# A nanobody against the ribonuclease VapC

Target, bacterial ribonuclease VapC: MSFLLDTNVVSELRKPARRADPHVRSWVASRRPSDLYLSVITILEVERGIASLDRRDHIQAQRLQSWLDEQLLDAFAGRILPIDLAAARRAARLHVPDPRPERDALIAATATVNGLTVVTRNTRDFAVLGVAVVNPWESTPR

Starting nanobody, numbered sequentially along its chain: DVQLQASGGGSVQAGGSLRLSCVASQNVEDFFSVGWYRQVPGSQRERVALIDVLGIRYAGSVEGRFTISRDNAKNSIYLQMNNLKPEDSAVYYCRAASDDSYWGQGTQVTVSS

Modelled complex:
């Protein structure tokens, strides 16, 4: 079984273990790395956050940029999924009858066309989009 | 600030073994990744072995010969280097990284043919 990690999971993994939710850390540690994927939407969101921070705190923004470039992208090399044609077509249909946040629709569509389960704190937001969802904050520690 | 103290380098004949140690001033589980890098003068620092939140990875040139491990109780990471070759000669640096990146001072490994 393979998983698409939402941005909030990635943000939690960046925290030191003493500040991170131990259920999330345990959940990720219990998986094979080859089963864990990211969406390019997560990369967009992280990069956007770094660019925004750079306006207020250049030093911290540089540190986060280094983490993104050297740690996150390297850890998920080959497992960062694009928004391809199939995902785009699927995401478009998710807005009918009720428009949804674009990021949620794109992430859910990416998971659906690739047969992945979405891993997120926001299970309600994704469950209404018809994708399999796991909340690692509510997982049982191993 | 996090401090890293690397040790265990030295001189050895080709085919020999060394074990590098790196002691951190705080829990090594607190980092996104911990690992070992090496550098010869005039070259870029290259990754040798890494433990991150997803698991363990090795440079292709050392896979099967080197083993990275950690001991969370001792705030330490290790690099067991077996079947050493002259091309493994370098200064070895430990690294711990999350938002911030911290480096040890390095320990020299010299492998004679």
């Amino acid at each position: 079984m393979s998983f698409l990690l939402d941005t909030n999971v990635v943000s939690e993994l960046r925290k030191p273990a003493r500040r991170a939710d131990p259920h999330v850390r345990s959940w990720v540690a219990s998986r094979r790395p080859s089963d864990l994927y990211l969406s390019v939407i997560t990369i967009l969101e992280v990069e956007r956050g770094i660019a925004s921070l750079d306006r207020r705190d250049h030093i911290q923004a540089q540190r986060l940029q280094s983490w993104l470039d050297e740690q996150l992208l390297d850890a998920f090399a080959g497992r960062i999924l694009p928004i391809d044609l199939a995902a785009a077509r699927r995401a478009a249909r998710l807005h009918v009858p009720d428009p949804r946040p674009e990021r949620d629709a794109l992430i859910a569509a990416t998971a659906t066309v690739n047969g992945l389960t979405v891993v997120t704190r926001n299970t309600r937001d994704f469950a209404v989009l018809g994708v399999a969802v796991v909340n690692p904050w509510e997982s049982t520690p191993r | 600030d996090v401090q890293l103290q690397a040790s265990g380098g030295g001189s050895v004949q080709a085919g020999g073994s060394l074990r590098l140690s790196c002691v951190a001033s705080q829990n090594v589980e607190d980092f996104f990744s911990v690992g070992w890098y090496r550098q010869v003068p005039g070259s870029q620092r290259e990754r040798v072995a890494l433990i991150d939140v997803l698991g363990i990875r090795y440079a292709g040139s050392v896979e099967g010969r080197f083993t990275i491990s950690r001991d969370n109780a001792k705030n330490s990471i290790y690099l067991q280097m077996n079947n050493l070759k002259p091309e493994d000669s370098a200064v070895y640096y430990c690294r711990a990284a999350s938002d911030d990146s911290y480096w040890g001072q390095g320990t020299q490994v010299t492998v004679s043919s």

All structures and effects on binding here are computed estimates, untested by experiment.

## Contacts across the three CDRs

The first mutant carries L54V in the binder's CDR2, where Leu54 lies against target Pro33, Ala75 and Phe76. Predicted binding is up relative to the starting design, so this mutant becomes the template, the best design so far and the basis for further replacements. Val54 keeps Ala75 and Phe76 and trades Pro33 for Leu36, while binder Asp99 gains a hydrogen bond to target Gln60. A shorter, branched side chain may sit more snugly in this hydrophobic patch.

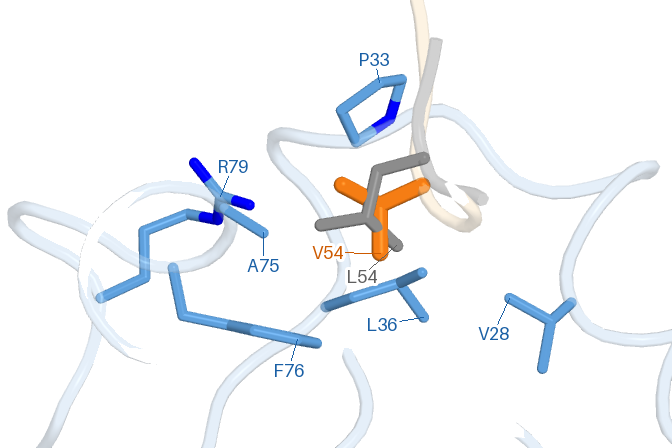
L54V near target Pro33, Leu36, Ala75 and Phe76, with the old side chain gray, the new one orange and target residues blue. In every panel, a dashed line is a polar contact in that particular model; the text follows the consensus of the predictions, so the two can differ.

S33N alters a CDR1 serine that hydrogen-bonds to target Gln71. The model says it greatly weakens the interface, and Ser33 stays. The mutant cannot be placed reliably on the target. Asparagine can also form hydrogen bonds, but its extra length may not fit here.

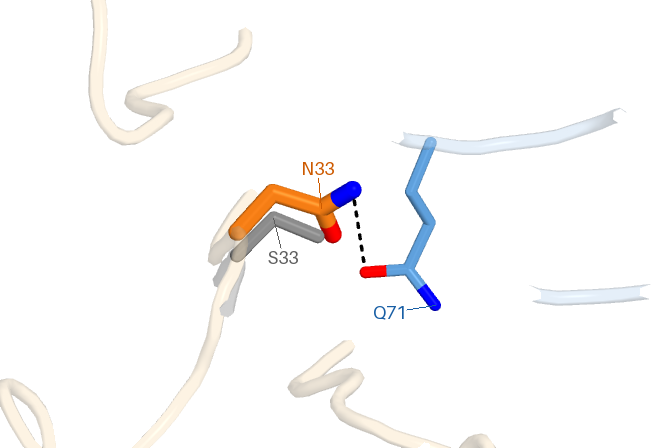
S33N beside target Gln71.

A97F enlarges a CDR3 alanine that only grazes target Gln71. When it is introduced, predicted binding declines, and the template is unchanged. Phe97 reaches target Ser66, Trp67 and Gln71, but binder Phe32 loses target Leu72, and the Asp99 bond to Gln60 disappears. The ring probably makes its contacts at its neighbors' expense.

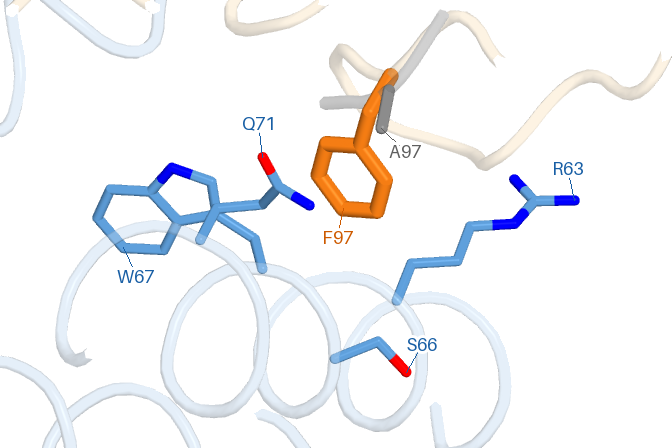
A97F among target Arg63, Ser66, Trp67 and Gln71.

R57K changes a CDR2 arginine that rests on target Asp74 and forms a salt bridge with it. According to the structural model, it increases binding, and the template now carries L54V+R57K. Lys57 keeps the salt bridge and adds a hydrogen bond to the Asp74 backbone. Its compact charged tip may serve both partners more easily.

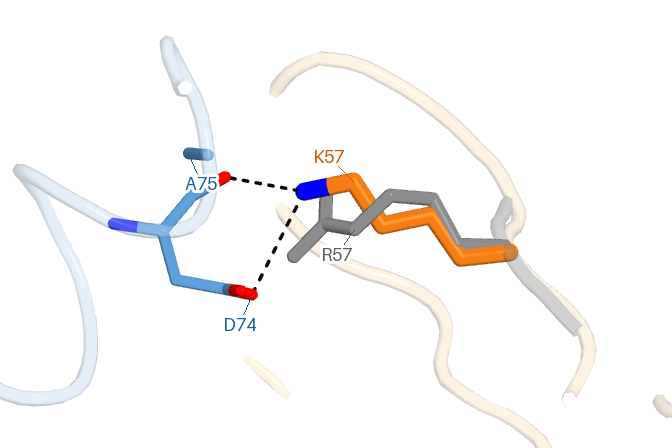
R57K beside target Asp74 and Ala75.

R95G removes the CDR3 side chain that forms a salt bridge with target Glu70. Predicted binding is down against the template, so Arg95 remains. Gly95 makes no lasting contact, binder Asp99 leaves target Arg63, and binder Asp30 shifts from target Pro16 and Arg18 to Ala17. Binder Phe31 gains a backbone hydrogen bond to target Arg25. The lost charge pair plausibly helps position the whole nanobody.

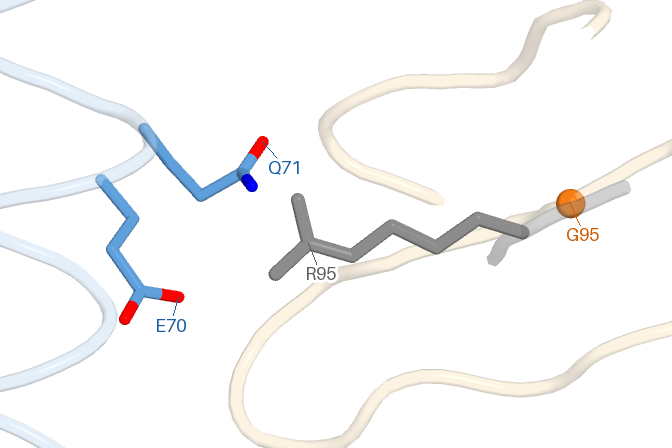
R95G near target Glu70 and Gln71.

## The CDR1 loop

S33Y puts an aromatic ring in place of the serine bonded to target Gln71. The model says the interface is much weaker, and the replacement is dropped. No dependable binding arrangement emerges. Tyrosine retains a hydroxyl but holds it much farther out, again suggesting limited room.

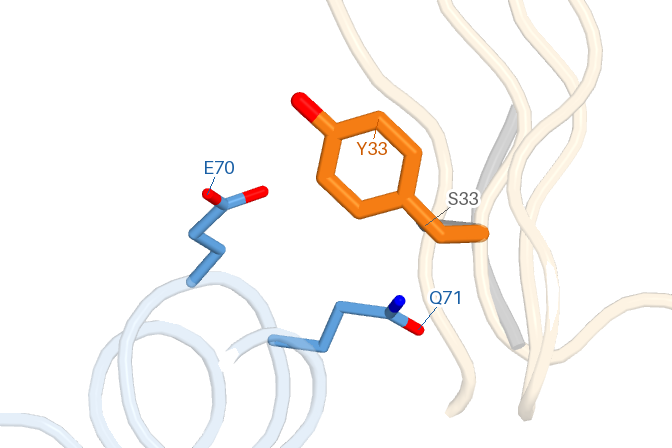
S33Y near target Glu70 and Gln71.

D30S shortens an aspartate that touches target Pro16 and forms a salt bridge with Arg18. With it in the template, predicted binding declines, so Asp30 is kept. Ser30 contacts only target Ala17, although binder Val54 picks up Pro33. A neutral side chain probably suits the neighborhood of Arg18 less well.

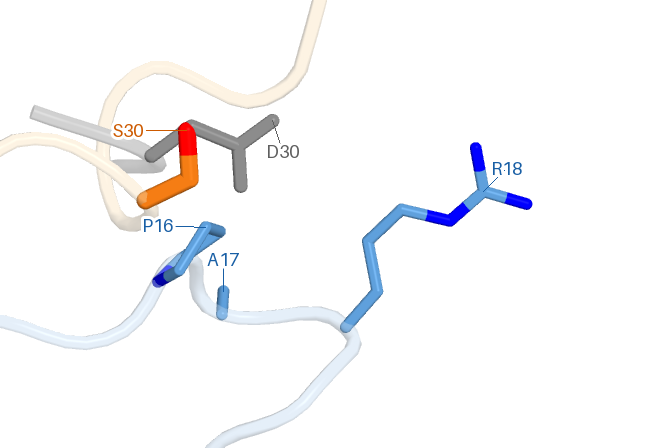
D30S beside target Pro16, Ala17 and Arg18.

S33D gives a negative charge to the binder's hydrogen-bond partner for target Gln71. According to the model, it decreases binding sharply, and serine again stays. The mutant's placement is uncertain. Amide, aromatic and acidic replacements all fare similarly, and all are larger than serine, so size or precise bonding geometry is the likely constraint.

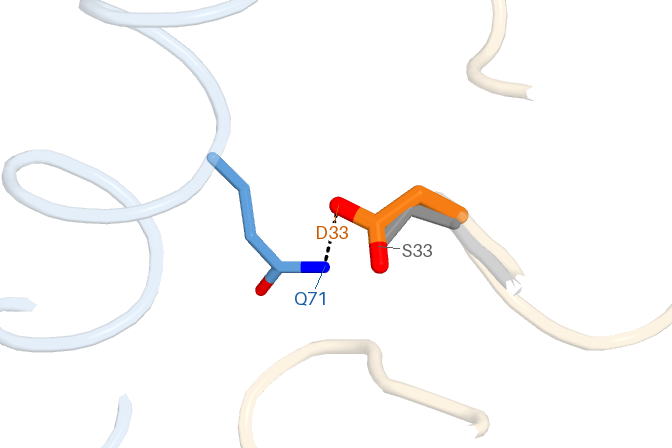
S33D beside target Gln71.

F32Q replaces a ring nestled among target Leu13, Trp67, Gln71, Leu72 and Ala75. Predicted binding is far down, and Phe32 is retained. The model finds no trustworthy fit for this mutant. A polar, flexible glutamine is presumably a poor substitute in such a largely hydrophobic pocket.

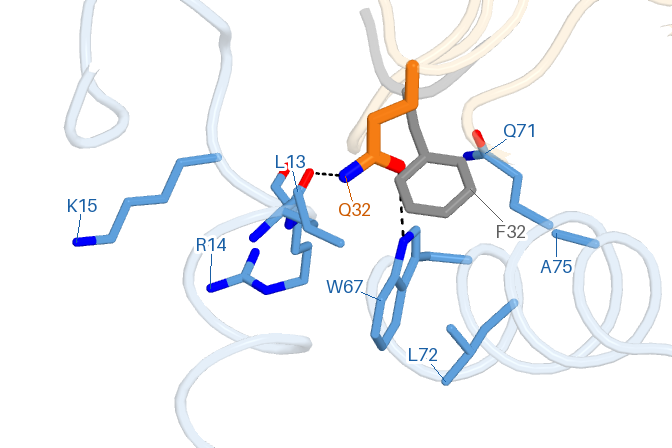
F32Q among target Leu13, Trp67, Gln71, Leu72 and Ala75.

F31Q makes the same exchange next door, where binder Phe31 merely brushes target Arg25. The model says it greatly weakens the interface, so it is not carried forward. Gln31 has no persistent target contact, and binder Phe32 loses target Leu13. Direct contacts hardly explain so large an effect; Phe31 may instead support the loop shape that presents Phe32.

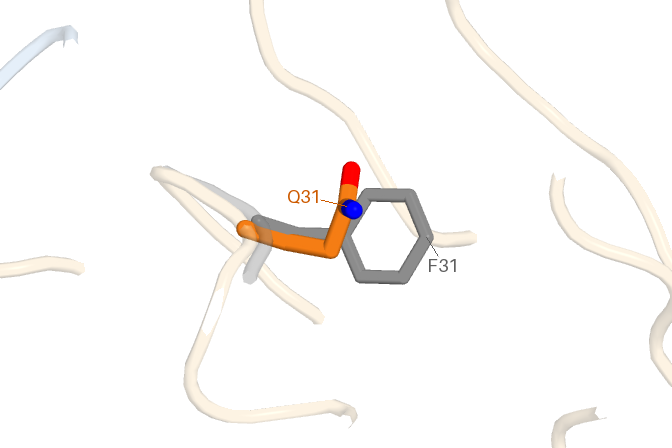
F31Q, with no target residue close enough to be drawn.

## The CDR3 and CDR2 loops

D99M replaces a CDR3 aspartate that forms a salt bridge with target Arg14, hydrogen-bonds to Gln60 and leans on Arg63. When it is introduced, predicted binding improves, and the template becomes L54V+R57K+D99M. Met99 gives up the polar bonds and lies against target Arg63 and Leu64. Covering leucine and the hydrocarbon stem of arginine may be worth more than polar bonds that compete with water.

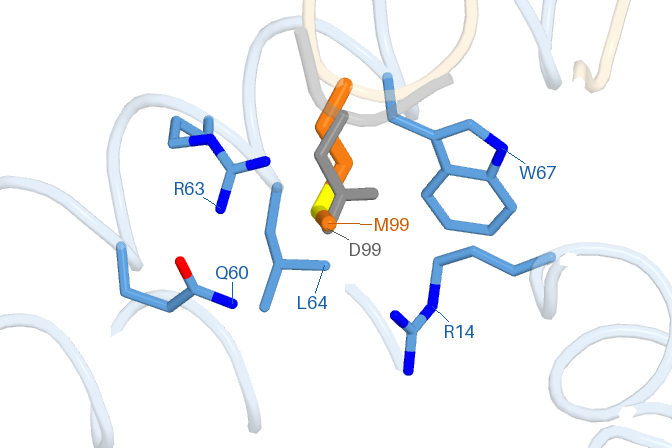
D99M near target Arg14, Gln60, Arg63, Leu64 and Trp67.

L50Y changes a CDR2 leucine in only marginal contact with target Asp74. According to the model, it decreases binding, so Leu50 stays. Tyr50 hydrogen-bonds to Asp74, but binder Lys57 loses its salt bridge to that residue. The new bond seems to displace a more useful one.

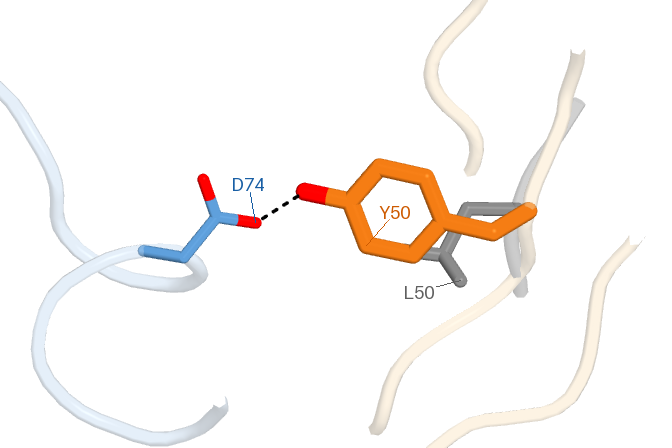
L50Y beside target Asp74.

G55E adds a side chain in CDR2, where Gly55 scarcely meets target Pro33. Predicted binding is down, and the template keeps its glycine. Glu55 rests on Pro33 and forms a salt bridge with target Arg79, so the contacts do not explain the decline. The loop may need glycine's backbone freedom.

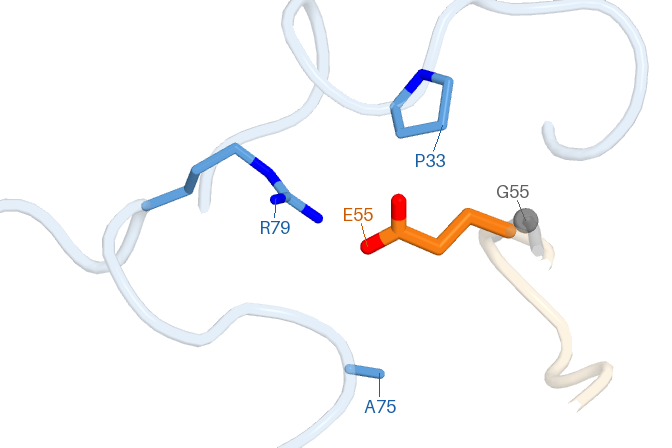
G55E near target Pro33, Ala75 and Arg79.

D100R reverses the charge of a CDR3 aspartate that lies against target Arg63 in a salt bridge. The model says it severely weakens the interface, and Asp100 remains. The mutant has no well-defined position on the target. Losing the charge pair is the likely cause, perhaps compounded by repulsion between the arginines.

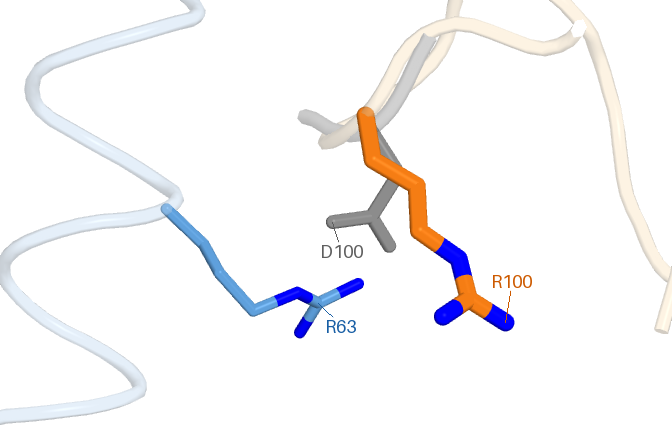
D100R beside target Arg63, with the mutant laid onto the earlier design's pose.

D100W exchanges that same partner of target Arg63 for a large, neutral ring system. With it, predicted binding declines steeply, and the template is unchanged. Trp100 still touches Arg63 but cannot form the salt bridge. Together, the replacements at this position suggest that the negative charge matters more than contact alone.

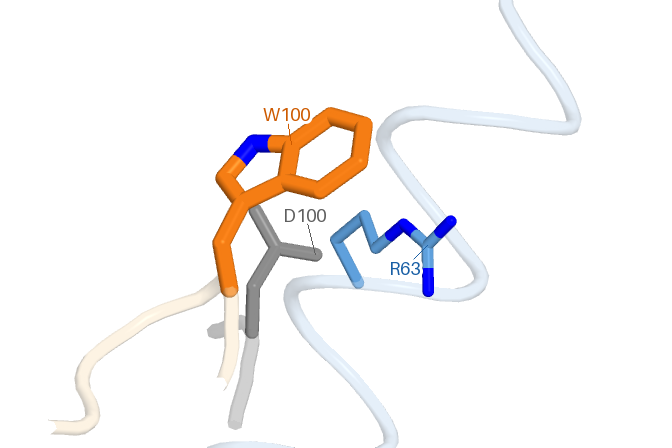
D100W beside target Arg63.

## Contacts near target Ala17 and Asp74

D30L replaces the CDR1 aspartate, which in the current template touches target Pro16 and Arg18 and hydrogen-bonds to the Ala17 backbone. According to the model, it decreases binding, so Asp30 stays. Leu30 contacts target Ala17, Ala20 and Arg25, taking over the backbone hydrogen bond to Arg25 from binder Glu29. Farther away, binder Lys57 loses both its salt bridge and its hydrogen bond to target Asp74. Like serine, leucine lets go of Pro16 and Arg18, suggesting that aspartate holds this loop in place.

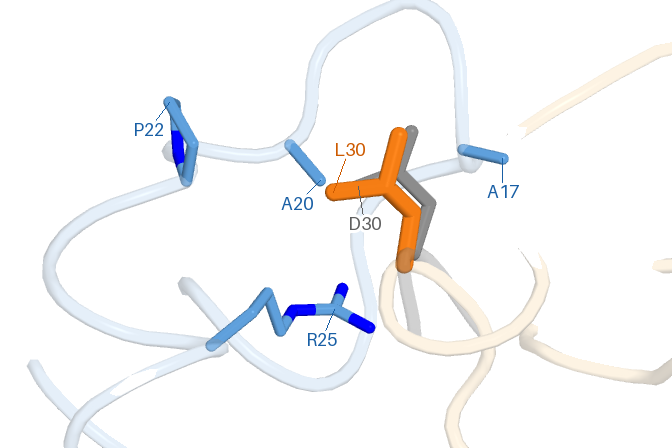
D30L near target Ala17, Ala20, Pro22 and Arg25, with the old binder laid onto the new pose.

K57Y removes the CDR2 lysine that engages both the side chain and the backbone of target Asp74. Predicted binding is down, and Lys57 is kept. Tyr57 finds no stable partner, and binder Asp52 moves away from target Asp74 and Ala75. Easing the repulsion between those aspartates apparently does not compensate for losing the positive charge that both arginine and lysine supply.

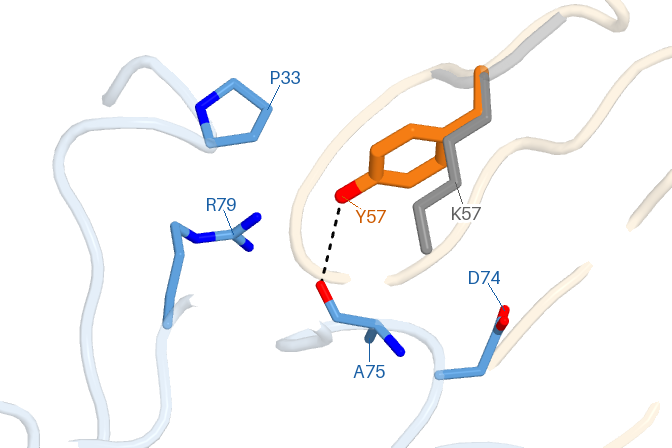
K57Y near target Pro33, Asp74, Ala75 and Arg79.

## The whole interface

The best design overall is L54V+R57K+D99M. It has a confidently modeled interface and is predicted to bind far better than the starting nanobody.

Its sequence: DVQLQASGGGSVQAGGSLRLSCVASQNVEDFFSVGWYRQVPGSQRERVALIDVVGIKYAGSVEGRFTISRDNAKNSIYLQMNNLKPEDSAVYYCRAASMDSYWGQGTQVTVSS

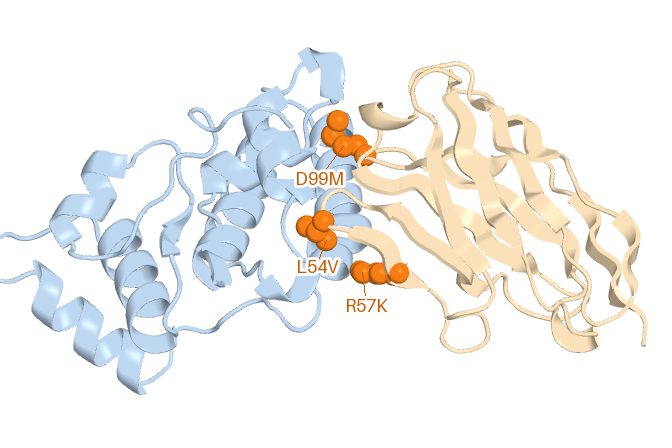
The final complex, with the target pale blue, the binder pale orange and side chains that differ from the start shown as orange spheres.

Against VapC, the predictions favor a hydrophobic center, with binder Phe32 in the pocket around target Leu13, Trp67 and Leu72. Beside it, they favor keeping Phe31 and the small Ser33 that bonds to target Gln71. Nonpolar side chains also suit binder position 54, with valine against target Leu36, Ala75 and Phe76, and position 99, with methionine against target Arg63 and Leu64.

Around these, the predictions favor complementary charges: binder Lys57 with target Asp74, binder Arg95 with target Glu70, and binder Asp100 with target Arg63. Aspartate is also preferred at binder position 30, along the target's Pro16 to Arg18 stretch.

The changes to avoid, by these predictions, are removing those charges, enlarging Ser33, or swapping either CDR1 phenylalanine for a polar residue such as glutamine. The larger side chains tried at binder positions 50, 55 and 97 are also disfavored, even though each makes new contacts with the target.